# Mutations at the interface of a nanobody with a PC4 domain-containing protein

Target sequence: MSRPTEQSEVVAEFERADGVTLLRVGIGKNGEPYVDLRNYWQPTDADDWAPTKKGVRLHGEQLSKLIEALQQAKSKLDKLYA

Starting nanobody sequence: QVQLQESGGGLVQAGGSLRLSCKASGIIVESLRMTWYRQAPGKERELVALITTSGEIKTVDSVKGRFTISRDNVQNTVYLEMNNLKPEDTAVYYCNASLLSELRRYWGQGTQVTVSS

This is the structural model for those sequences.
Amino acid sequence: MSRPTEQSEVVAEFERADGVTLLRVGIGKNGEPYVDLRNYWQPTDADDWAPTKKGVRLHGEQLSKLIEALQQAKSKLDKLYA
Amino acid sequence: QVQLQESGGGLVQAGGSLRLSCKASGIIVESLRMTWYRQAPGKERELVALITTSGEIKTVDSVKGRFTISRDNVQNTVYLEMNNLKPEDTAVYYCNASLLSELRRYWGQGTQVTVSS
């Protein structure tokens, strides 16, 4: 018996001294592409960083909508600081 | 292959000072989140200090003001300067590197620090 293995790539790191948030892309167990934005924590014993429950995963088809929304969010933020 | 080698441990009297070194090979420390951990006899391994890839520093309360982490990109080495050492600082000190783009962590083999009263 084998368990499907998730494959992913880190696209961006949002590092702070108190924690790390990663943006990853990958292919899920069902073969469906995804984007994941999630907090990670630094274990004391493990060789790898560990994901937390604080995060969101979107399927690849939702990415264009997210990009458009983030551009609108940036425009609104720029007006707040103008 | 990424390797980390700690050095600078030893026996020191309470109130004394030591500087630990963590020399890296196979990777540039400038691109790494570098962390010092320690493990005292009979205790869990604990974080002591870290320096982010951008140079932001975190030091735990029990050693704040006494320990300082720094990074030397020319020597490809991270340091832990330990001042005003106390017997409770006695532990094996481990250097750890995180390559966040790969979600990988690398460990040194540790260096013993013993503080006599």

The target is a transcriptional coactivator p15 (PC4) C-terminal domain-containing protein from a marine sediment metagenome. Its site includes an acidic strand bearing E13 and E15, the adjacent loop residue A17, a hydrophobic patch formed by V10, V20, L22, Y40 and W49, and a loop running from Q42 to W49. The binder is a 117-residue nanobody (VHH) that meets this surface with its three complementarity-determining regions (CDRs) and part of its framework.

All structures and binding changes described here are computational predictions, not experimental observations. Residues are numbered sequentially along each chain, not by an antibody scheme. Each trial mutates the working design, meaning the best binder so far, and is compared with it.

## CDR1 and CDR3 around target W49

Following R33K in trial 1, the complex is predicted to be far less stable. Binder R33, in CDR1, forms a salt bridge with target E15, hydrogen-bonds to Q42 and the backbone of R16 and A17, and lies against W49. The variant cannot be placed reliably on the target. Lysine keeps the charge, but probably cannot replace the flat guanidinium group, which donates hydrogen bonds in several directions. R33 stays.

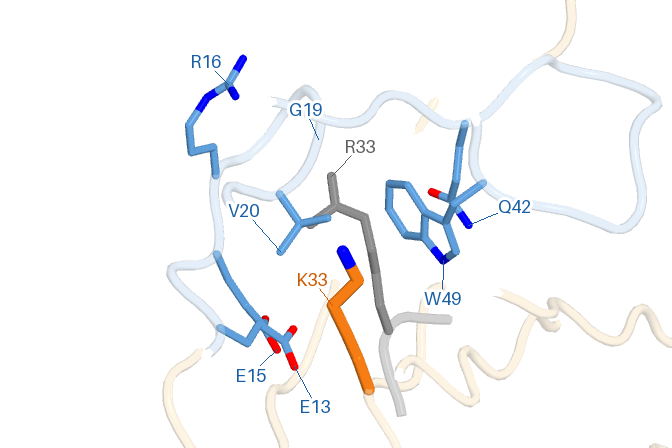
Binder mutation R33K, with the old side chain in gray, the new one in orange and target residues, including E15, R16, Q42 and W49, in blue. Each close-up shows one of several predicted models, with close polar atoms joined by dashes; some don't hold up in repeat predictions, and the text doesn't count them.

In trial 2, the binder is changed by N96Y+S101N+R104K, and the predicted result is a large impairment of binding. In CDR3, N96 only grazes target Q42, S101 grazes V10 and E13, and R104 forms a salt bridge with D48. No dependable binding geometry emerges for the variant. Crowding by tyrosine or a poorer salt bridge could contribute, but the effects cannot be separated, and the set is discarded.

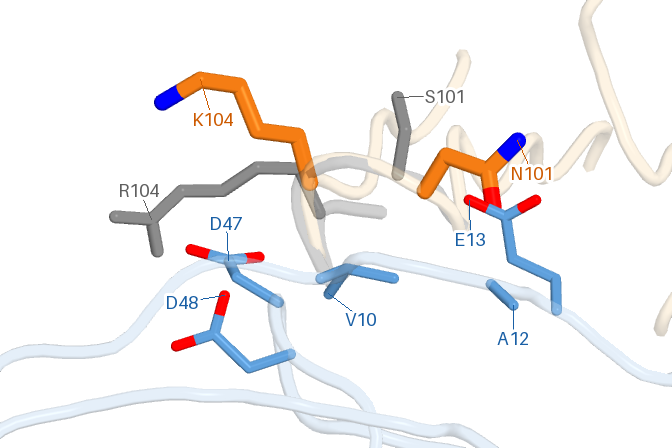
S101N and R104K near target V10, E13, D47 and D48, with the variant laid onto the earlier design's pose.

As a result of K58D+S98W+L103I in trial 3, predicted affinity decreases sharply. Binder K58 rests on target A17, S98 hydrogen-bonds to and lies against W49, and L103 covers V10, L22, Y40 and W49. The new contacts are uncertain. Tryptophan may be too large for the space serine occupies, although the charge reversal or the branching of isoleucine could also matter. None of the mutations is kept.

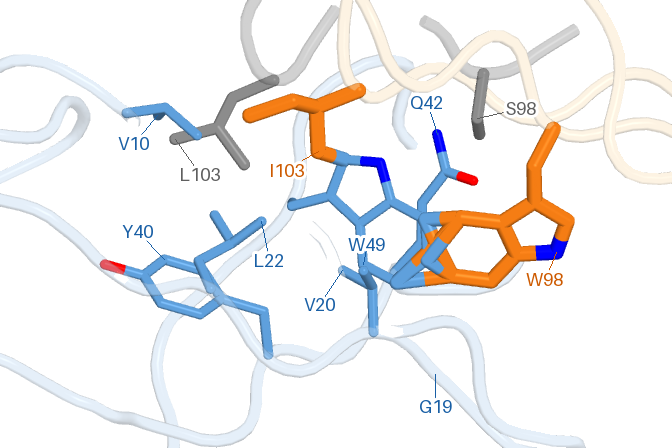
L103I and S98W among target V10, V20, L22, Y40, Q42 and W49.

## The acidic strand and the Q42 loop

With T53R in trial 4, the binder is expected to bind more tightly. In CDR2, T53 contacts target E15 and hydrogen-bonds to it through both side chain and backbone. R53 preserves the packing and the backbone bond while forming salt bridges with both E13 and E15. A long, positive side chain appears well suited to these glutamates, which lie on the same face of a strand.

Elsewhere, binder Y37 and L47 gain contact with target D45 and Q42, respectively, and binder E44 comes near the like-charged D45. Binder E56 loses its hydrogen bond to the A17 backbone, while R105 loses its bond to the P43 backbone and its packing against D47. T53R enters the working design.

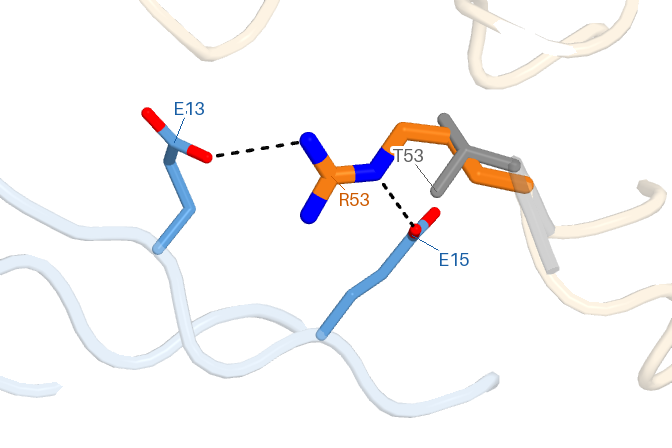
T53R beside target E13 and E15.

Following S31D+L103M+R105Q in trial 5, the modelled complex is more stable. Binder position 31 has no consistent target contact before or after. L103 lies against target V10, L22 and W49, whereas M103 reaches V10, L22, R24 and Y40 and makes a main-chain hydrogen bond with W49. Q105 gives up the packing of R105 against target P43 and W49, but still bonds to the backbone of A46 and D47. It adds hydrogen bonds to Q42 and the P43 backbone and rests against D47.

Binder R33, Y37 and R45 also gain packing against target E15, Q42 and T44, respectively. R33 loses its bond to Q42, and Y37 loses its bond to P43 and its contact with D45. Flexible methionine may fit the hydrophobic patch better, and the glutamine amide may suit the polar loop, but neither effect is isolated. All three mutations are carried forward.

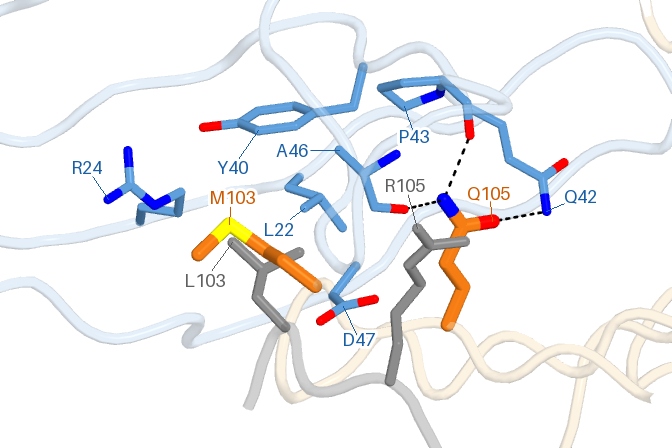
R105Q and L103M with target L22, R24, Y40, Q42, P43, A46 and D47.

## The hydrophobic patch and its borders

In trial 6, the binder is changed by T35V+S98A+S101P, and a large impairment of binding is predicted. Binder T35 lightly touches target Q42, and S101 does the same at V10 and E13. S98 hydrogen-bonds to Q42 and W49 and sits against the latter. The variant has no well-defined placement. Alanine removes a bonding hydroxyl and proline restricts the CDR3 backbone, so either is a plausible cause. The set is dropped.

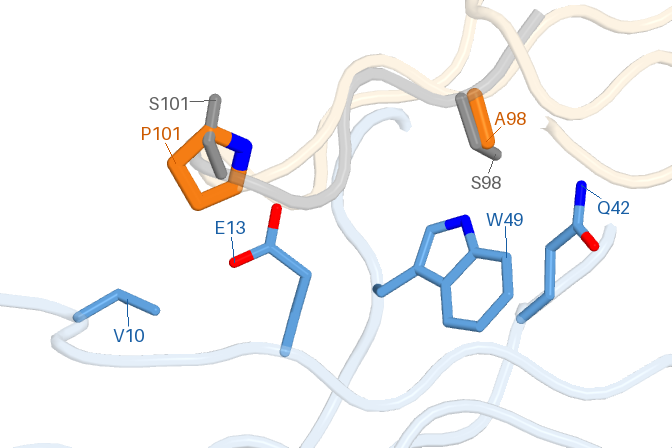
S98A and S101P near target V10, E13, Q42 and W49.

As a result of R33K in trial 7, computed affinity decreases steeply. In this background, binder R33 lies against target E15, V20 and W49, retaining its salt bridge to E15 and its bonds to the R16 and A17 backbone. Lysine again leaves the binding geometry unresolved. The same result in two backgrounds suggests that positive charge alone is insufficient here, and arginine is retained.

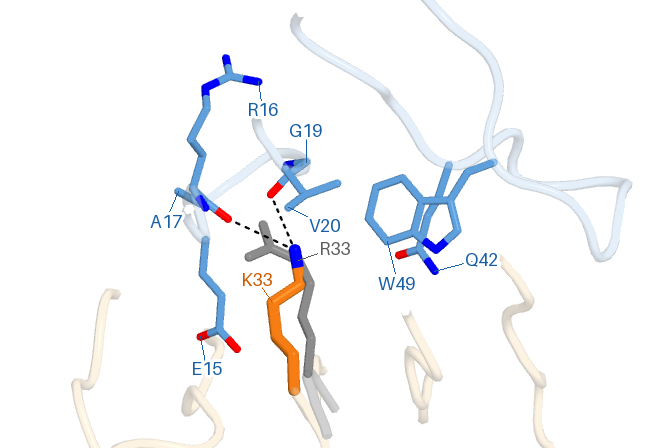
R33K with target E15, R16, A17, V20, Q42 and W49.

With R33F+S54K+L100I in trial 8, the binder is expected to bind far less tightly. Binder S54 has no persistent target contact, while L100 nestles against target E13, E15, V20 and W49. The variant's contacts cannot be assigned with confidence. Phenylalanine cannot supply the salt bridge or side-chain hydrogen bonds of R33, a likely cost given the lysine results, though the other mutations may contribute. The working design is unchanged.

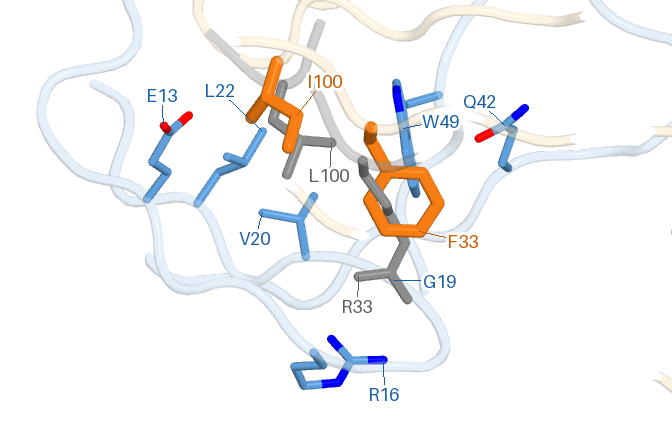
R33F and L100I among target E13, R16, V20, L22, Q42 and W49.

Following R53T+L100I+M103L in trial 9, the complex is predicted to be much less stable. Binder T53 hydrogen-bonds to target E15 but lacks the salt bridges to E13 and E15. I100 still meets E13, V20 and W49, yet both it and binder R33 lose packing against E15. L103 loses contact with target V10 and R24, keeps L22, Y40 and the main-chain bond, and gains packing against W49. Reversing T53R probably accounts for part of the decline, and reduced packing may add to it. The variant is set aside.

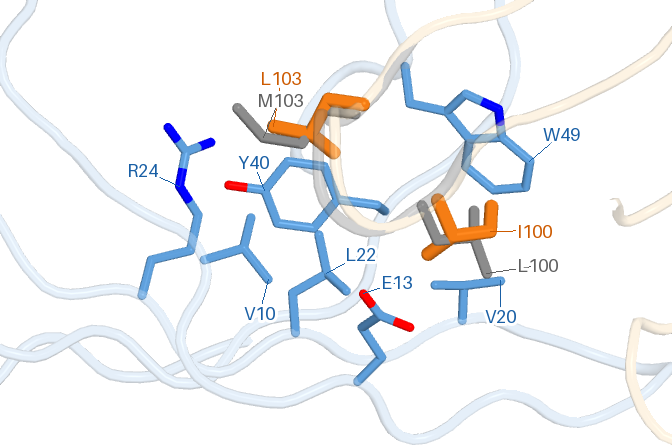
M103L and L100I with target V10, E13, V20, L22, R24, Y40 and W49.

## CDR2 and the small polar residues of the binder

In trial 10, the binder is changed by I57V, with essentially no net effect on predicted binding. This CDR2 residue only brushes target A17, whether it is isoleucine or valine, so the removed methyl group seems to contribute little. The working design keeps I57.

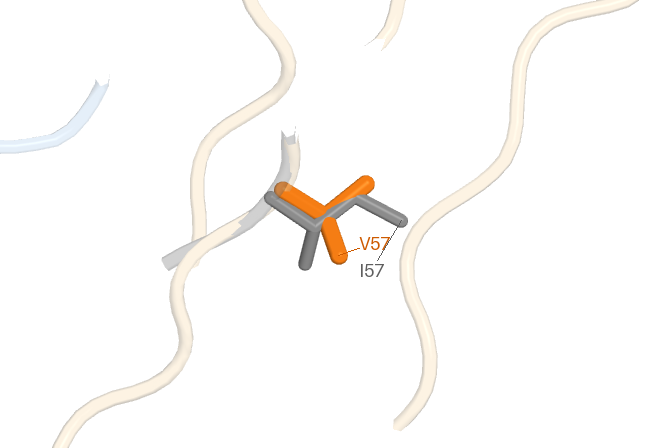
I57V, with no target residue close enough to be drawn.

As a result of S101L in trial 11, predicted affinity decreases greatly. Binder S101 makes only glancing contact with target V10 and E13. Leucine settles against E13, as does binder R53, while binder R104 loses its packing against target D47. These shifts do not readily explain so large a decline, although shielding a carboxylate from water with a nonpolar group may be costly. S101 stays.

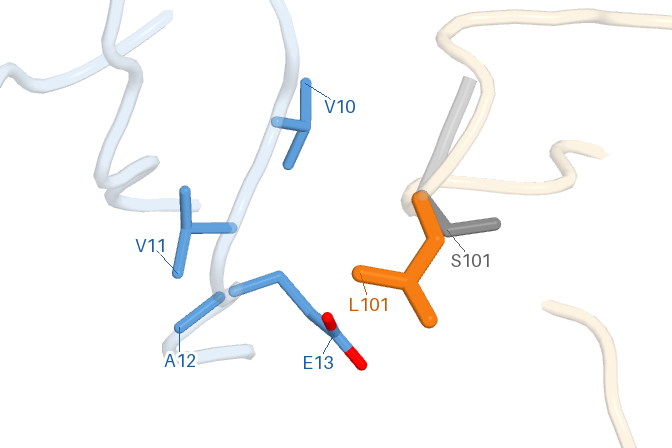
S101L beside target V10, V11, A12 and E13.

With S98N in trial 12, the binder is expected to bind less tightly. Like serine, binder N98 lies against target W49 and hydrogen-bonds to it, but the bond to Q42 is gone. The short hydroxyl side chain appears better placed than the longer amide to link these two target residues, and serine is retained.

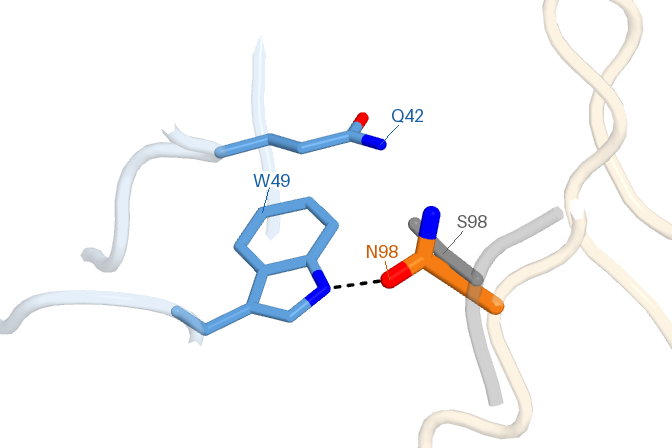
S98N with target Q42 and W49.

Following L50M+T52Y+N96A in trial 13, the computed complex is far less stable. Binder L50 and T52 both rest against target A17, T52 also meets E15, and N96 hydrogen-bonds to Q42. No reliable arrangement is found for the variant. Tyrosine may crowd the strand, and alanine cannot make the side-chain bond to Q42, but the share of each mutation is unknown. None is adopted.

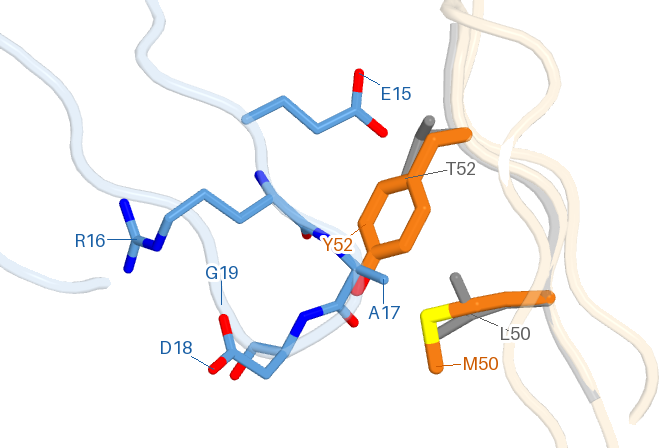
T52Y and L50M near target E15, R16, A17, D18 and G19, with the variant laid onto the earlier design's pose.

In trial 14, the binder is changed by T35V, and the prediction is little or no net effect on binding. Either side chain only skims target Q42, although binder Y37 loses its packing against that residue. The threonine hydroxyl seems dispensable, which points toward S98A, S101P or the combination as the source of the decline in trial 6. With no predicted gain, T35 remains.

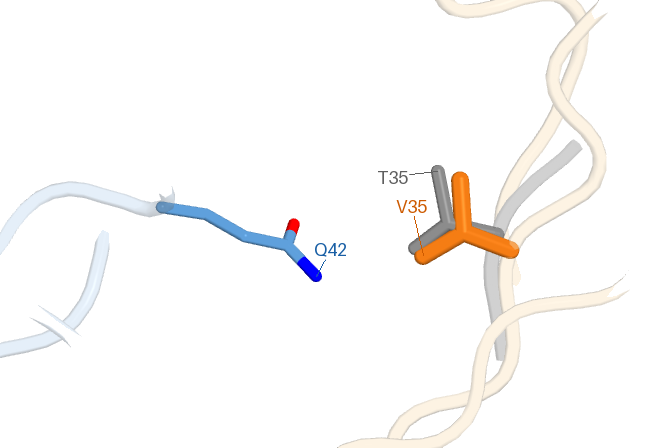
T35V beside target Q42.

## The surface around target E15

As a result of R53S+L100V+M103L in trial 15, modelled affinity decreases sharply. Binder R53 pairs with target E13 and E15, L100 contacts those glutamates along with V20 and W49, and M103 covers V10, L22, R24 and Y40. How the variant would sit is unclear. Serine cannot form the salt bridges and valine has less reach than leucine, so the cause may resemble that in trial 9, which alters the same positions. The mutations are not kept.

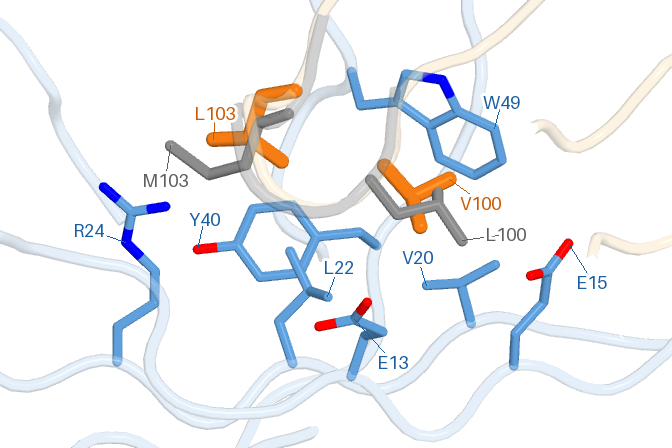
M103L and L100V among target E13, E15, V20, L22, R24, Y40 and W49.

With T52E in trial 16, the binder is expected to bind much less tightly. Binder T52 fits against target E15 and A17, whereas the glutamate variant yields no trustworthy placement. Repulsion from E15 is a reasonable inference, and the longer side chain may also be hard to accommodate. T52 is retained.

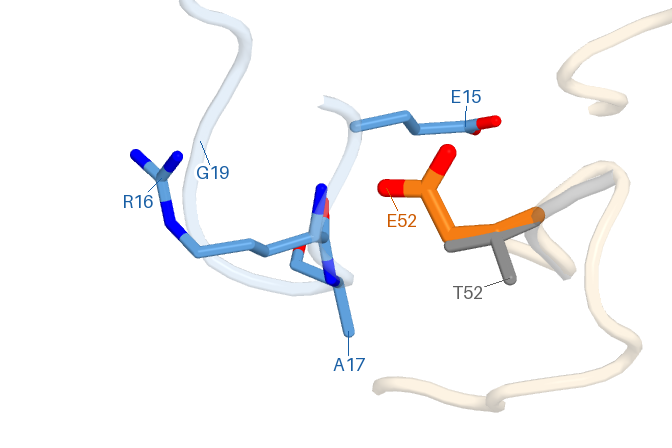
T52E near target E15, R16, A17 and G19, with the variant laid onto the earlier design's pose.

## The interface as a whole

The best design is the product of trial 5, which carries S31D+T53R+L103M+R105Q. It is predicted to bind far better than the starting nanobody, and its interface is modelled with moderate confidence.

Final nanobody sequence: QVQLQESGGGLVQAGGSLRLSCKASGIIVEDLRMTWYRQAPGKERELVALITRSGEIKTVDSVKGRFTISRDNVQNTVYLEMNNLKPEDTAVYYCNASLLSEMRQYWGQGTQVTVSS

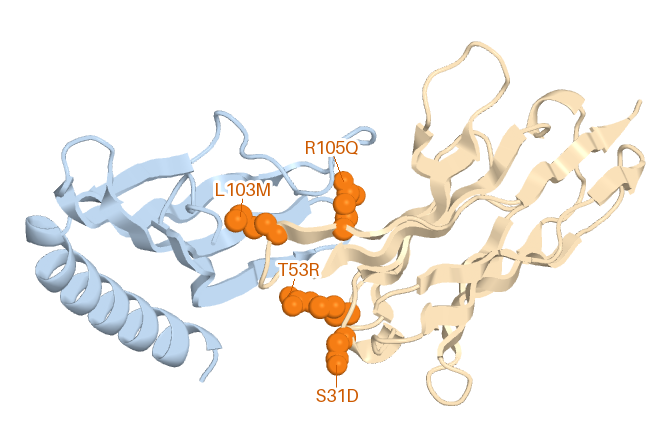
The whole final complex, with the target in pale blue, the binder in pale orange and the side chains that differ from the start as orange spheres.

Opposite the target's acidic strand, the predictions favor arginine at binder positions 33 and 53. R33 links E15 with the backbone of R16 and A17, and R53 pairs with both E13 and E15. Nearby, the small, neutral T52 of the binder joins L50, E56 and K58 around target A17. Over the hydrophobic patch, the favored design has leucine at position 100 and methionine at 103, although both positions are varied only alongside others.

Along the target's Q42 loop, the predictions favor neutral hydrogen-bonding side chains, most clearly serine at binder position 98, accompanied by Y37, N96 and Q105. Binder R104 pairs with target D48, and framework residues R45 and W107 lie against T44. Valine at position 35 or 57 is tolerated without predicted benefit.

The predictions disfavor lysine at binder position 33, glutamate at 52, asparagine at 98 and leucine at 101. Combinations that place a large aromatic residue at 33, 52, 96 or 98 also fare poorly. Overall, they favor positive charge toward the target's glutamates, nonpolar side chains long enough to span the patch, and polar groups of the appropriate length at Q42 and W49.